The target was the flagellar brake protein YcgR from Thauera aminoaromatica: MAELSTPSPASPAPLDGGRGDELEKFTLRGARQILQLLQDLITHRGLITAHTGGGHSFMTAVLKVDEERGRVVLDPSPDPQANRRALAAPRLTCVTQLDGIRIQFPLVGLGEGQDKGRPALFAPLPAEMLRLQRREFYRLQVPLAHELSCLLKAEDLARKPVEVSARVIDIGAGGVAVVVPTGAAEFVIGGTLPACRLALPDGEPIELDLEVRNLNRQTQRNGTEQLRVGLRFAALPRAADTRIQRYIFKTERALNAKARGGL

The starting binder was a nanobody (VHH): DVQLVESGGGLVQAGGSLRLSCAASGFTFSSYAMYWGRQAPGKGREWVSGISSSGGSTAYASSVKGRFTISRDNAKNTLYLQMNNLKPEDTALYYCAKQDWYSGEFPYWGQGTQVTVSS

Structure prediction before any mutation:
Amino acid sequence: MAELSTPSPASPAPLDGGRGDELEKFTLRGARQILQLLQDLITHRGLITAHTGGGHSFMTAVLKVDEERGRVVLDPSPDPQANRRALAAPRLTCVTQLDGIRIQFPLVGLGEGQDKGRPALFAPLPAEMLRLQRREFYRLQVPLAHELSCLLKAEDLARKPVEVSARVIDIGAGGVAVVVPTGAAEFVIGGTLPACRLALPDGEPIELDLEVRNLNRQTQRNGTEQLRVGLRFAALPRAADTRIQRYIFKTERALNAKARGGL
Amino acid sequence: DVQLVESGGGLVQAGGSLRLSCAASGFTFSSYAMYWGRQAPGKGREWVSGISSSGGSTAYASSVKGRFTISRDNAKNTLYLQMNNLKPEDTALYYCAKQDWYSGEFPYWGQGTQVTVSS
């Protein structure tokens, strides 16, 4: 029996991320493609959220791919209960990002064991991996030098309207993620922030309505606490969408030109 | 350590009202946004409503907006859901939830309270 769990309004996008037949063209089923994508996750040290069902998940990583035995090796959770839930689950749904692109794959037949004398989780290579290289799912990591900000119209702890200038850390066709100092404003998942202003490098700020999709506390290396707020564009005017896509496109090309130049 | 105990469910006729309560302990209740979710028989889980830590901001699923009112009493460490004009499709097990700010997940901490709306 699956454990009862809390409903989650800020869960990652559904496993299929949309309609099933629309996702088929983003689904990798070739063994070489799957091995390469898993190796890329290892090389980039990508953190993976592994969903065990019932609203439970844990953080993990692919430690290595054992090509000879046809299996992946995963980092176990430090929480023994999370490991027991993972081992009991009929499948593990793994979700991560690679260079702003959402990666999603199932693992079935999870077992525990040892890898070089250390506890590890093992599973057969996935039969498929979803790589959502598509405008709606792509999230550009905003370079710090761009200093993108979004002026949020929210409420403070005294229930009074406040405007908070929030630094944009990633941006995609469907929304932004921002950071604010802890305590600067109150947010609730599902709440709407009307008439916010997104400041792109060119032109006037874009006025847009935002919906809060997720909230996370983050501790920076210097010990400072920030609140990461995931925001969805609620009704994006076409002109605003065009400006956002242009920014993403130009920035992505500039970043790719640097990567090619270093070859 | 975190405990959330739901109460106030029951059997009610369509058009009726119920008020759910969630008693919270084991954390600083006034520092967290709180949420109600529900799961109907044979359906997936859905979010119903959320309220900010001070109570100043609220959010509702479109299916309940205008009929349900979320509230909190931080002095009593209690979350409420006033449900009016109940419909048979509101029949579900109702849970309150607290977010784990570090992981962003919502672990369940109570058993839920059953709401059954008859035609």

All structures and binding effects here were computed, not measured. Residues are numbered sequentially along each chain, without an antibody scheme.

The site centred on target loop E186–I189 and the strand carrying L215–R217. Binder S52, S53 and S54 in CDR2 hydrogen-bonded to target E186, while binder Y35 and F106 lay against target I189. In CDR3, Q99 bonded to the backbone of target L215, and binder W101 rested on target L215, R217 and L227.

Here S54G+Q99E+Y102E sharply lowered predicted binding. Binder S54 had bonded to target R159 and E186, and binder Y102 had only grazed the strand. Glutamate at binder position 99 could not donate glutamine's hydrogen bond, but the mutant had no reliable placement, so the cause stayed unclear. The starting sequence remained the working design.

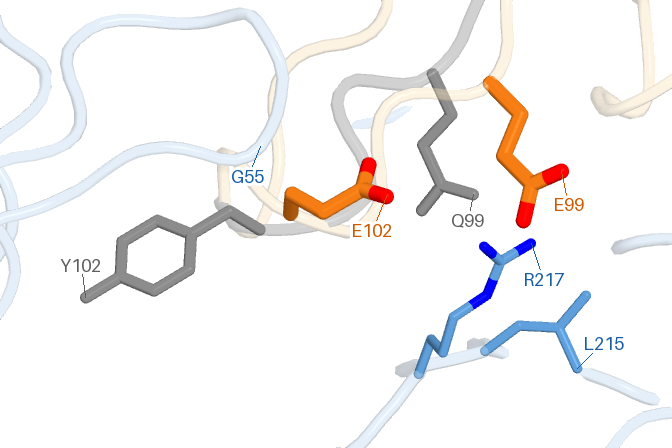
Y102E and Q99E near target G55, L215 and R217, with the old binder overlaid on the new pose (old side chains gray, new orange, target blue). Each close-up shows one of several predicted models, with close polar atoms joined by dashes; the discussion ignores those that don't recur across predictions.

Introducing W101Y+P107S greatly increased predicted affinity, and this mutant became the working design. Tyrosine kept tryptophan's packing against target L215, R217 and L227 and its backbone pairing with R217. Binder position 107 made no lasting contact before or after. The pose moved, but these contacts did not explain the gain.

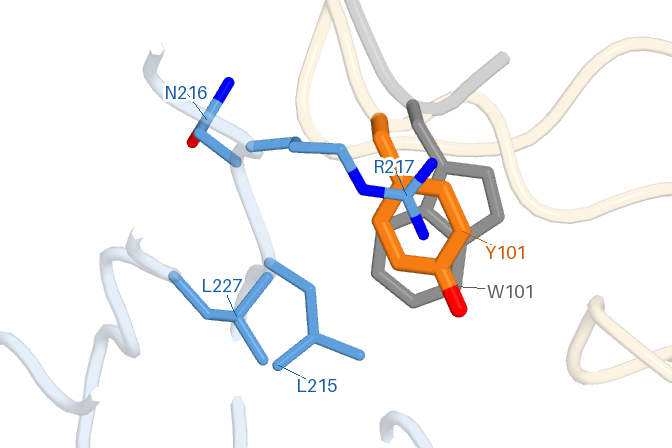
W101Y beside target L215, N216, R217 and L227.

The modelled grip of the D100L+Y101M+G104K+Y108F mutant loosened greatly, and no dependable pose emerged. Binder Y101 and G104 had paired with the backbone of target R217 and L215, whereas binder D100 and Y108 had made little or no contact. Losing the aromatic ring or the flexible glycine may have disturbed that pairing, though neither was tested alone.

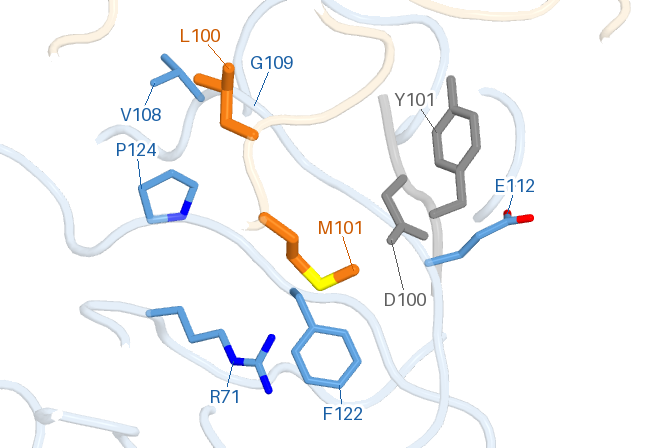
Y101M and D100L, overlaid on the new pose near target R71, E112 and F122.

Here S54G+A59T+Y102E+E105T+S107P raised predicted binding, and the set was carried forward. Where alanine had only touched target G190, binder T59 bonded to its backbone and reached target G191. In CDR2, S53 lost its bond to target E186, but the backbones of binder G54, G55 and G56 all engaged that residue, as suits a glycine-rich turn beside a carboxylate. The mutated CDR3 positions gained little contact, suggesting a benefit from CDR2, although no mutation was isolated.

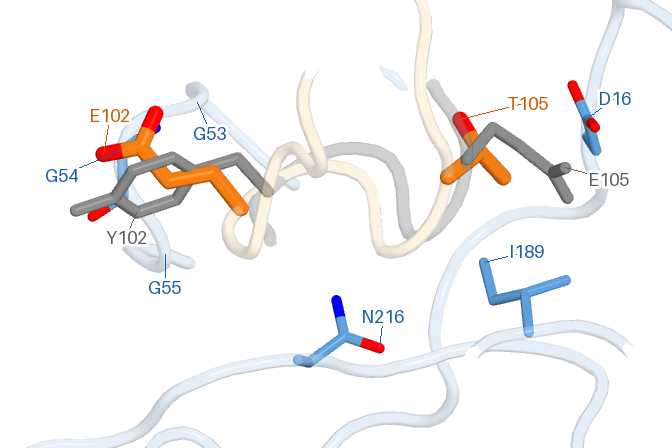
Y102E and E105T, overlaid on the new pose near target D16, I189 and N216.

Introducing T59A+E102H+S103W left predicted affinity about the same. Binder A59 lacked threonine's bond to target G190, binder H102 kept the backbone bond to target N216, and the tryptophan reached target T49 and Q97. Gains and losses may have cancelled, and the working design stood.

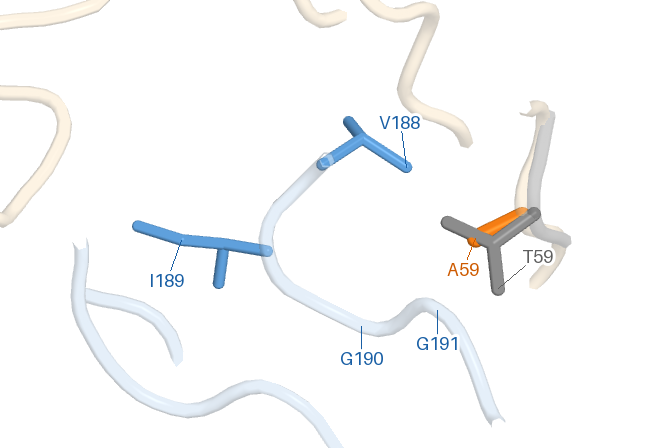
T59A, overlaid on the new pose beside target V188, I189, G190 and G191.

The computed grip of the T59A+Q99T+S103W mutant loosened markedly. The tryptophan now lay along target P9–P12, while CDR2 lost bonds to target R159, E186 and G190. Binder T99 no longer held target L215, probably because threonine is too short to span glutamine's reach, though the accompanying mutations blurred its share of the loss.

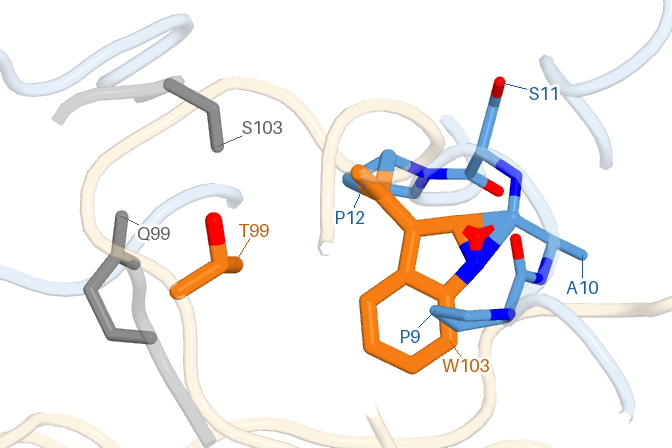
S103W and Q99T, overlaid on the new pose with target P9, A10, S11 and P12.

Here T59A+S103W+Y108I kept predicted binding roughly steady and was not retained. Alanine again gave up the bond to target G190, binder W103 only brushed target N216 as serine had, and binder position 108 stayed out of steady contact. The threonine's bond therefore seemed dispensable in this combination.

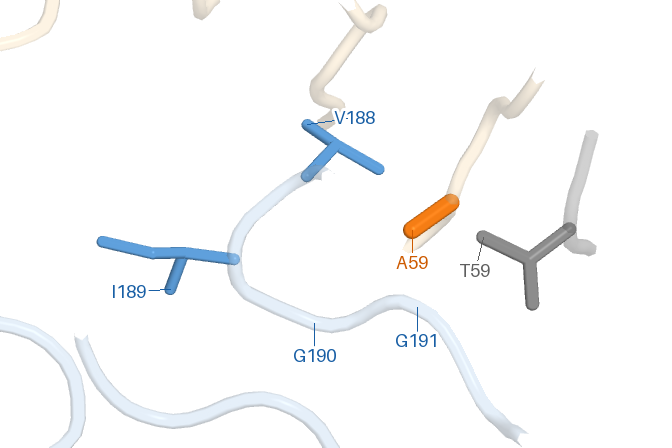
T59A beside target V188, I189, G190 and G191.

Introducing Y35D+I51V greatly decreased predicted affinity and left the binder without a credible pose. Binder Y35 had covered target V188 and I189 and bonded to the I189 backbone, while binder I51 had scarcely met the target. A short, charged aspartate would probably suit that hydrophobic patch poorly, but the two mutations were not separated.

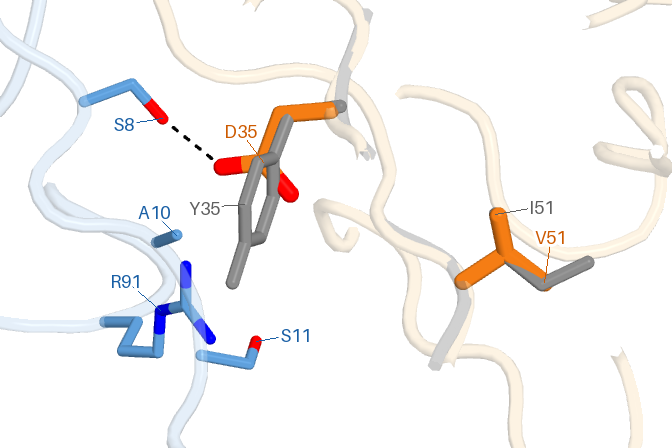
Y35D and I51V, overlaid on the new pose near target S8, A10, S11 and R91.

The modelled grip of the E102D+T105Y+P107S mutant tightened slightly, making it the working design. Binder T105 had merely skimmed target I189, whereas tyrosine settled against target P12 and N214, plausibly because aromatic rings stack well on proline. Binder D102 kept the backbone bond to target N216, and binder S107 made only glancing contact.

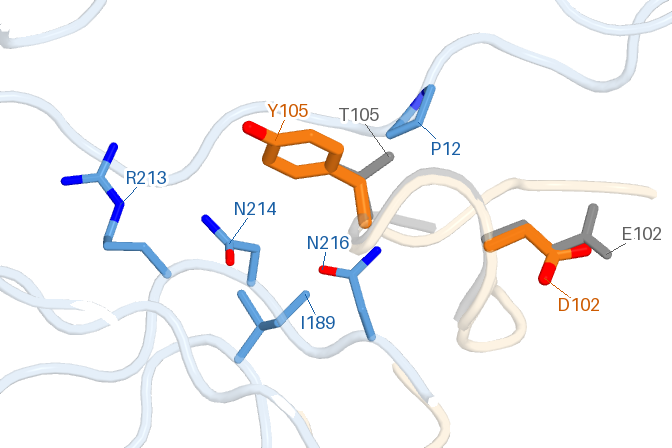
T105Y and E102D, overlaid on the new pose near target P12, N214 and N216.

Here T58E+D102E held predicted binding about level. Binder E58 formed a salt bridge with target R159, which threonine had only grazed, and binder E102 added contacts with target H51 and R102. Exposed charge pairs often barely repay the cost of shedding water, which may have applied here. Neither mutation was kept.

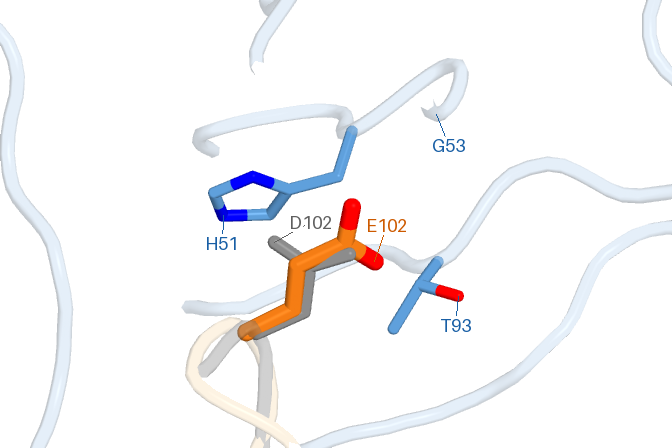
D102E, overlaid on the new pose near target H51, G53 and T93.

Introducing S57H decreased predicted affinity. Serine had bonded to target E155 and sat against E186; histidine lay on target V188 and G191 instead, and binder G55 and G56 lost their bonds to target E186. The bulkier ring probably disrupted the fit of the CDR2 turn.

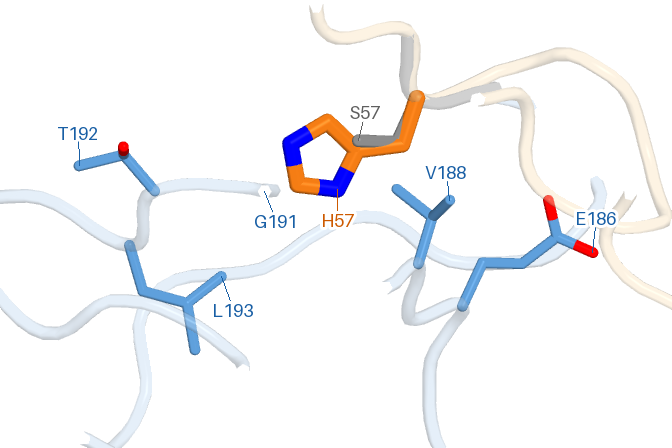
S57H, overlaid on the new pose near target E186, V188 and G191.

The predicted grip of the Y105T mutant loosened. Threonine traded the ring's contacts with target P12 and N214 for hydrogen bonds to target D16 and G18, and in the shifted pose binder S52 left target E186. This lone reversion suggested that tyrosine's packing was worth more than the new polar contacts.

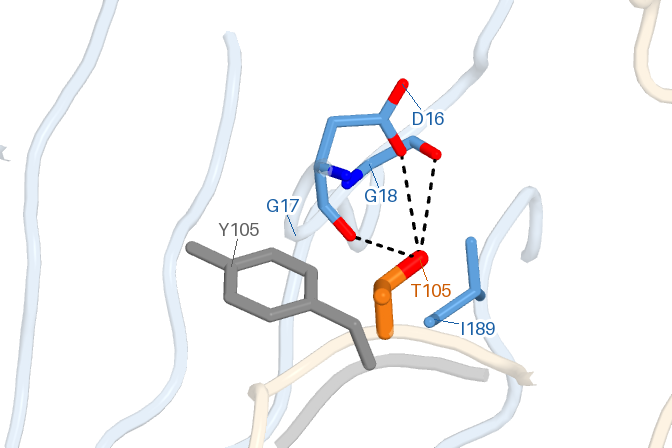
Y105T, overlaid on the new pose near target D16, G17, G18 and I189.

Here D102E alone kept predicted binding essentially steady and was not adopted. Both acids bonded to target N216 through their own backbone, which likely made side-chain length unimportant.

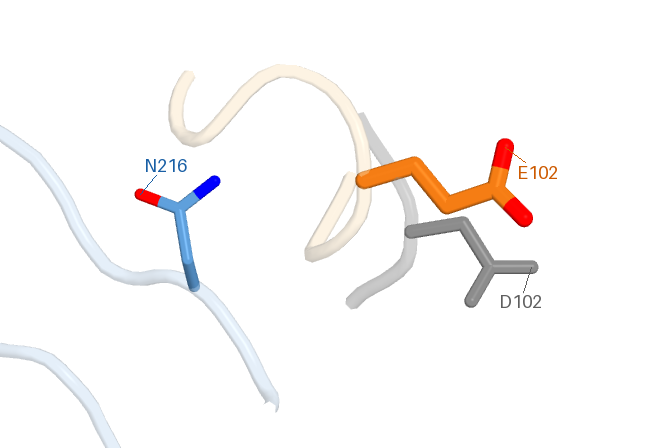
D102E beside target N216.

Introducing T58E alone greatly decreased predicted affinity. This time glutamate found no steady partner, the pose moved, and binder S52 and G54 lost their bonds to target E186, as did binder S31 to target R217. The mutation had been tolerated alongside D102E, so its effect apparently depended on the pose; the contacts did not reveal why the poses differed.

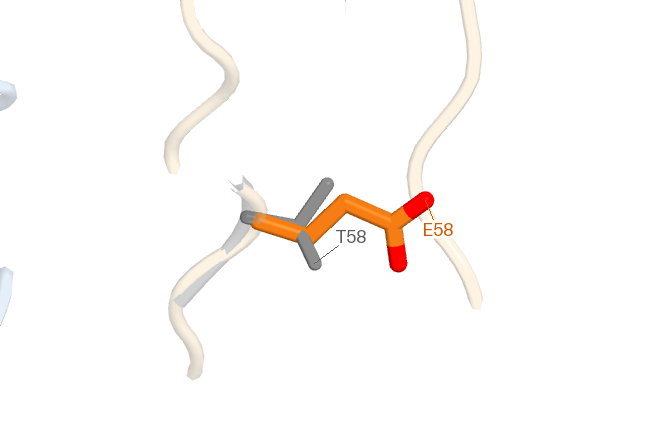
T58E, overlaid on the new pose, with no target residue near enough to draw.

The best design, predicted to bind far better than the start, carried S54G+A59T+W101Y+Y102D+E105Y+P107S: DVQLVESGGGLVQAGGSLRLSCAASGFTFSSYAMYWGRQAPGKGREWVSGISSGGGSTTYASSVKGRFTISRDNAKNTLYLQMNNLKPEDTALYYCAKQDYDSGYFSYWGQGTQVTVSS

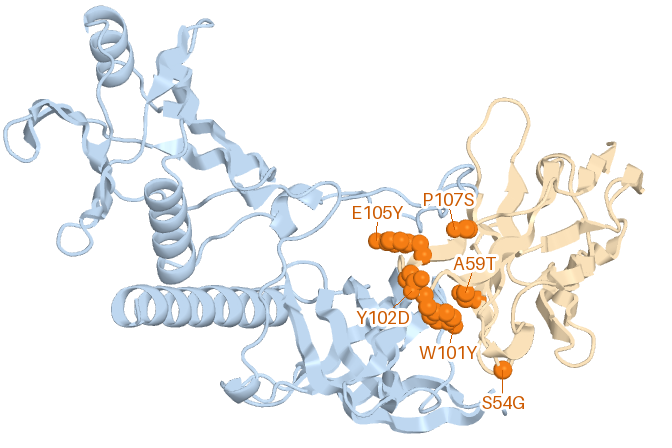
The whole final complex, with the target pale blue, the binder pale orange and side chains that differ from the start as orange spheres.

Overall, the predictions favored a binder that held both the target's E186–G191 stretch and its L215–R217 strand. Around target E186, they preferred small CDR2 residues: serines at 52 and 57, and glycines at 54–56 offering backbone hydrogen bonds. Binder aromatics Y35 and F106 covered target I189, with binder T59 adding an apparently optional bond nearby. Along the strand, the favored CDR3 had a long hydrogen-bond donor at Q99, a tyrosine at 101 and a backbone-pairing glycine at 104, plus a tyrosine at 105 against target P12 and N214. Binder position 102 bonded through its backbone and accepted several side chains.

Single mutations argued against histidine at binder position 57, threonine in place of Y105, and glutamate at 58 on its own. With less certainty, combined mutations argued against acids at 35 or 99, a shorter side chain at 99, and replacing Y101 and G104 together. New peripheral contacts did not rescue predicted binding in mutants that lost CDR2 bonds to target E186 without replacing them.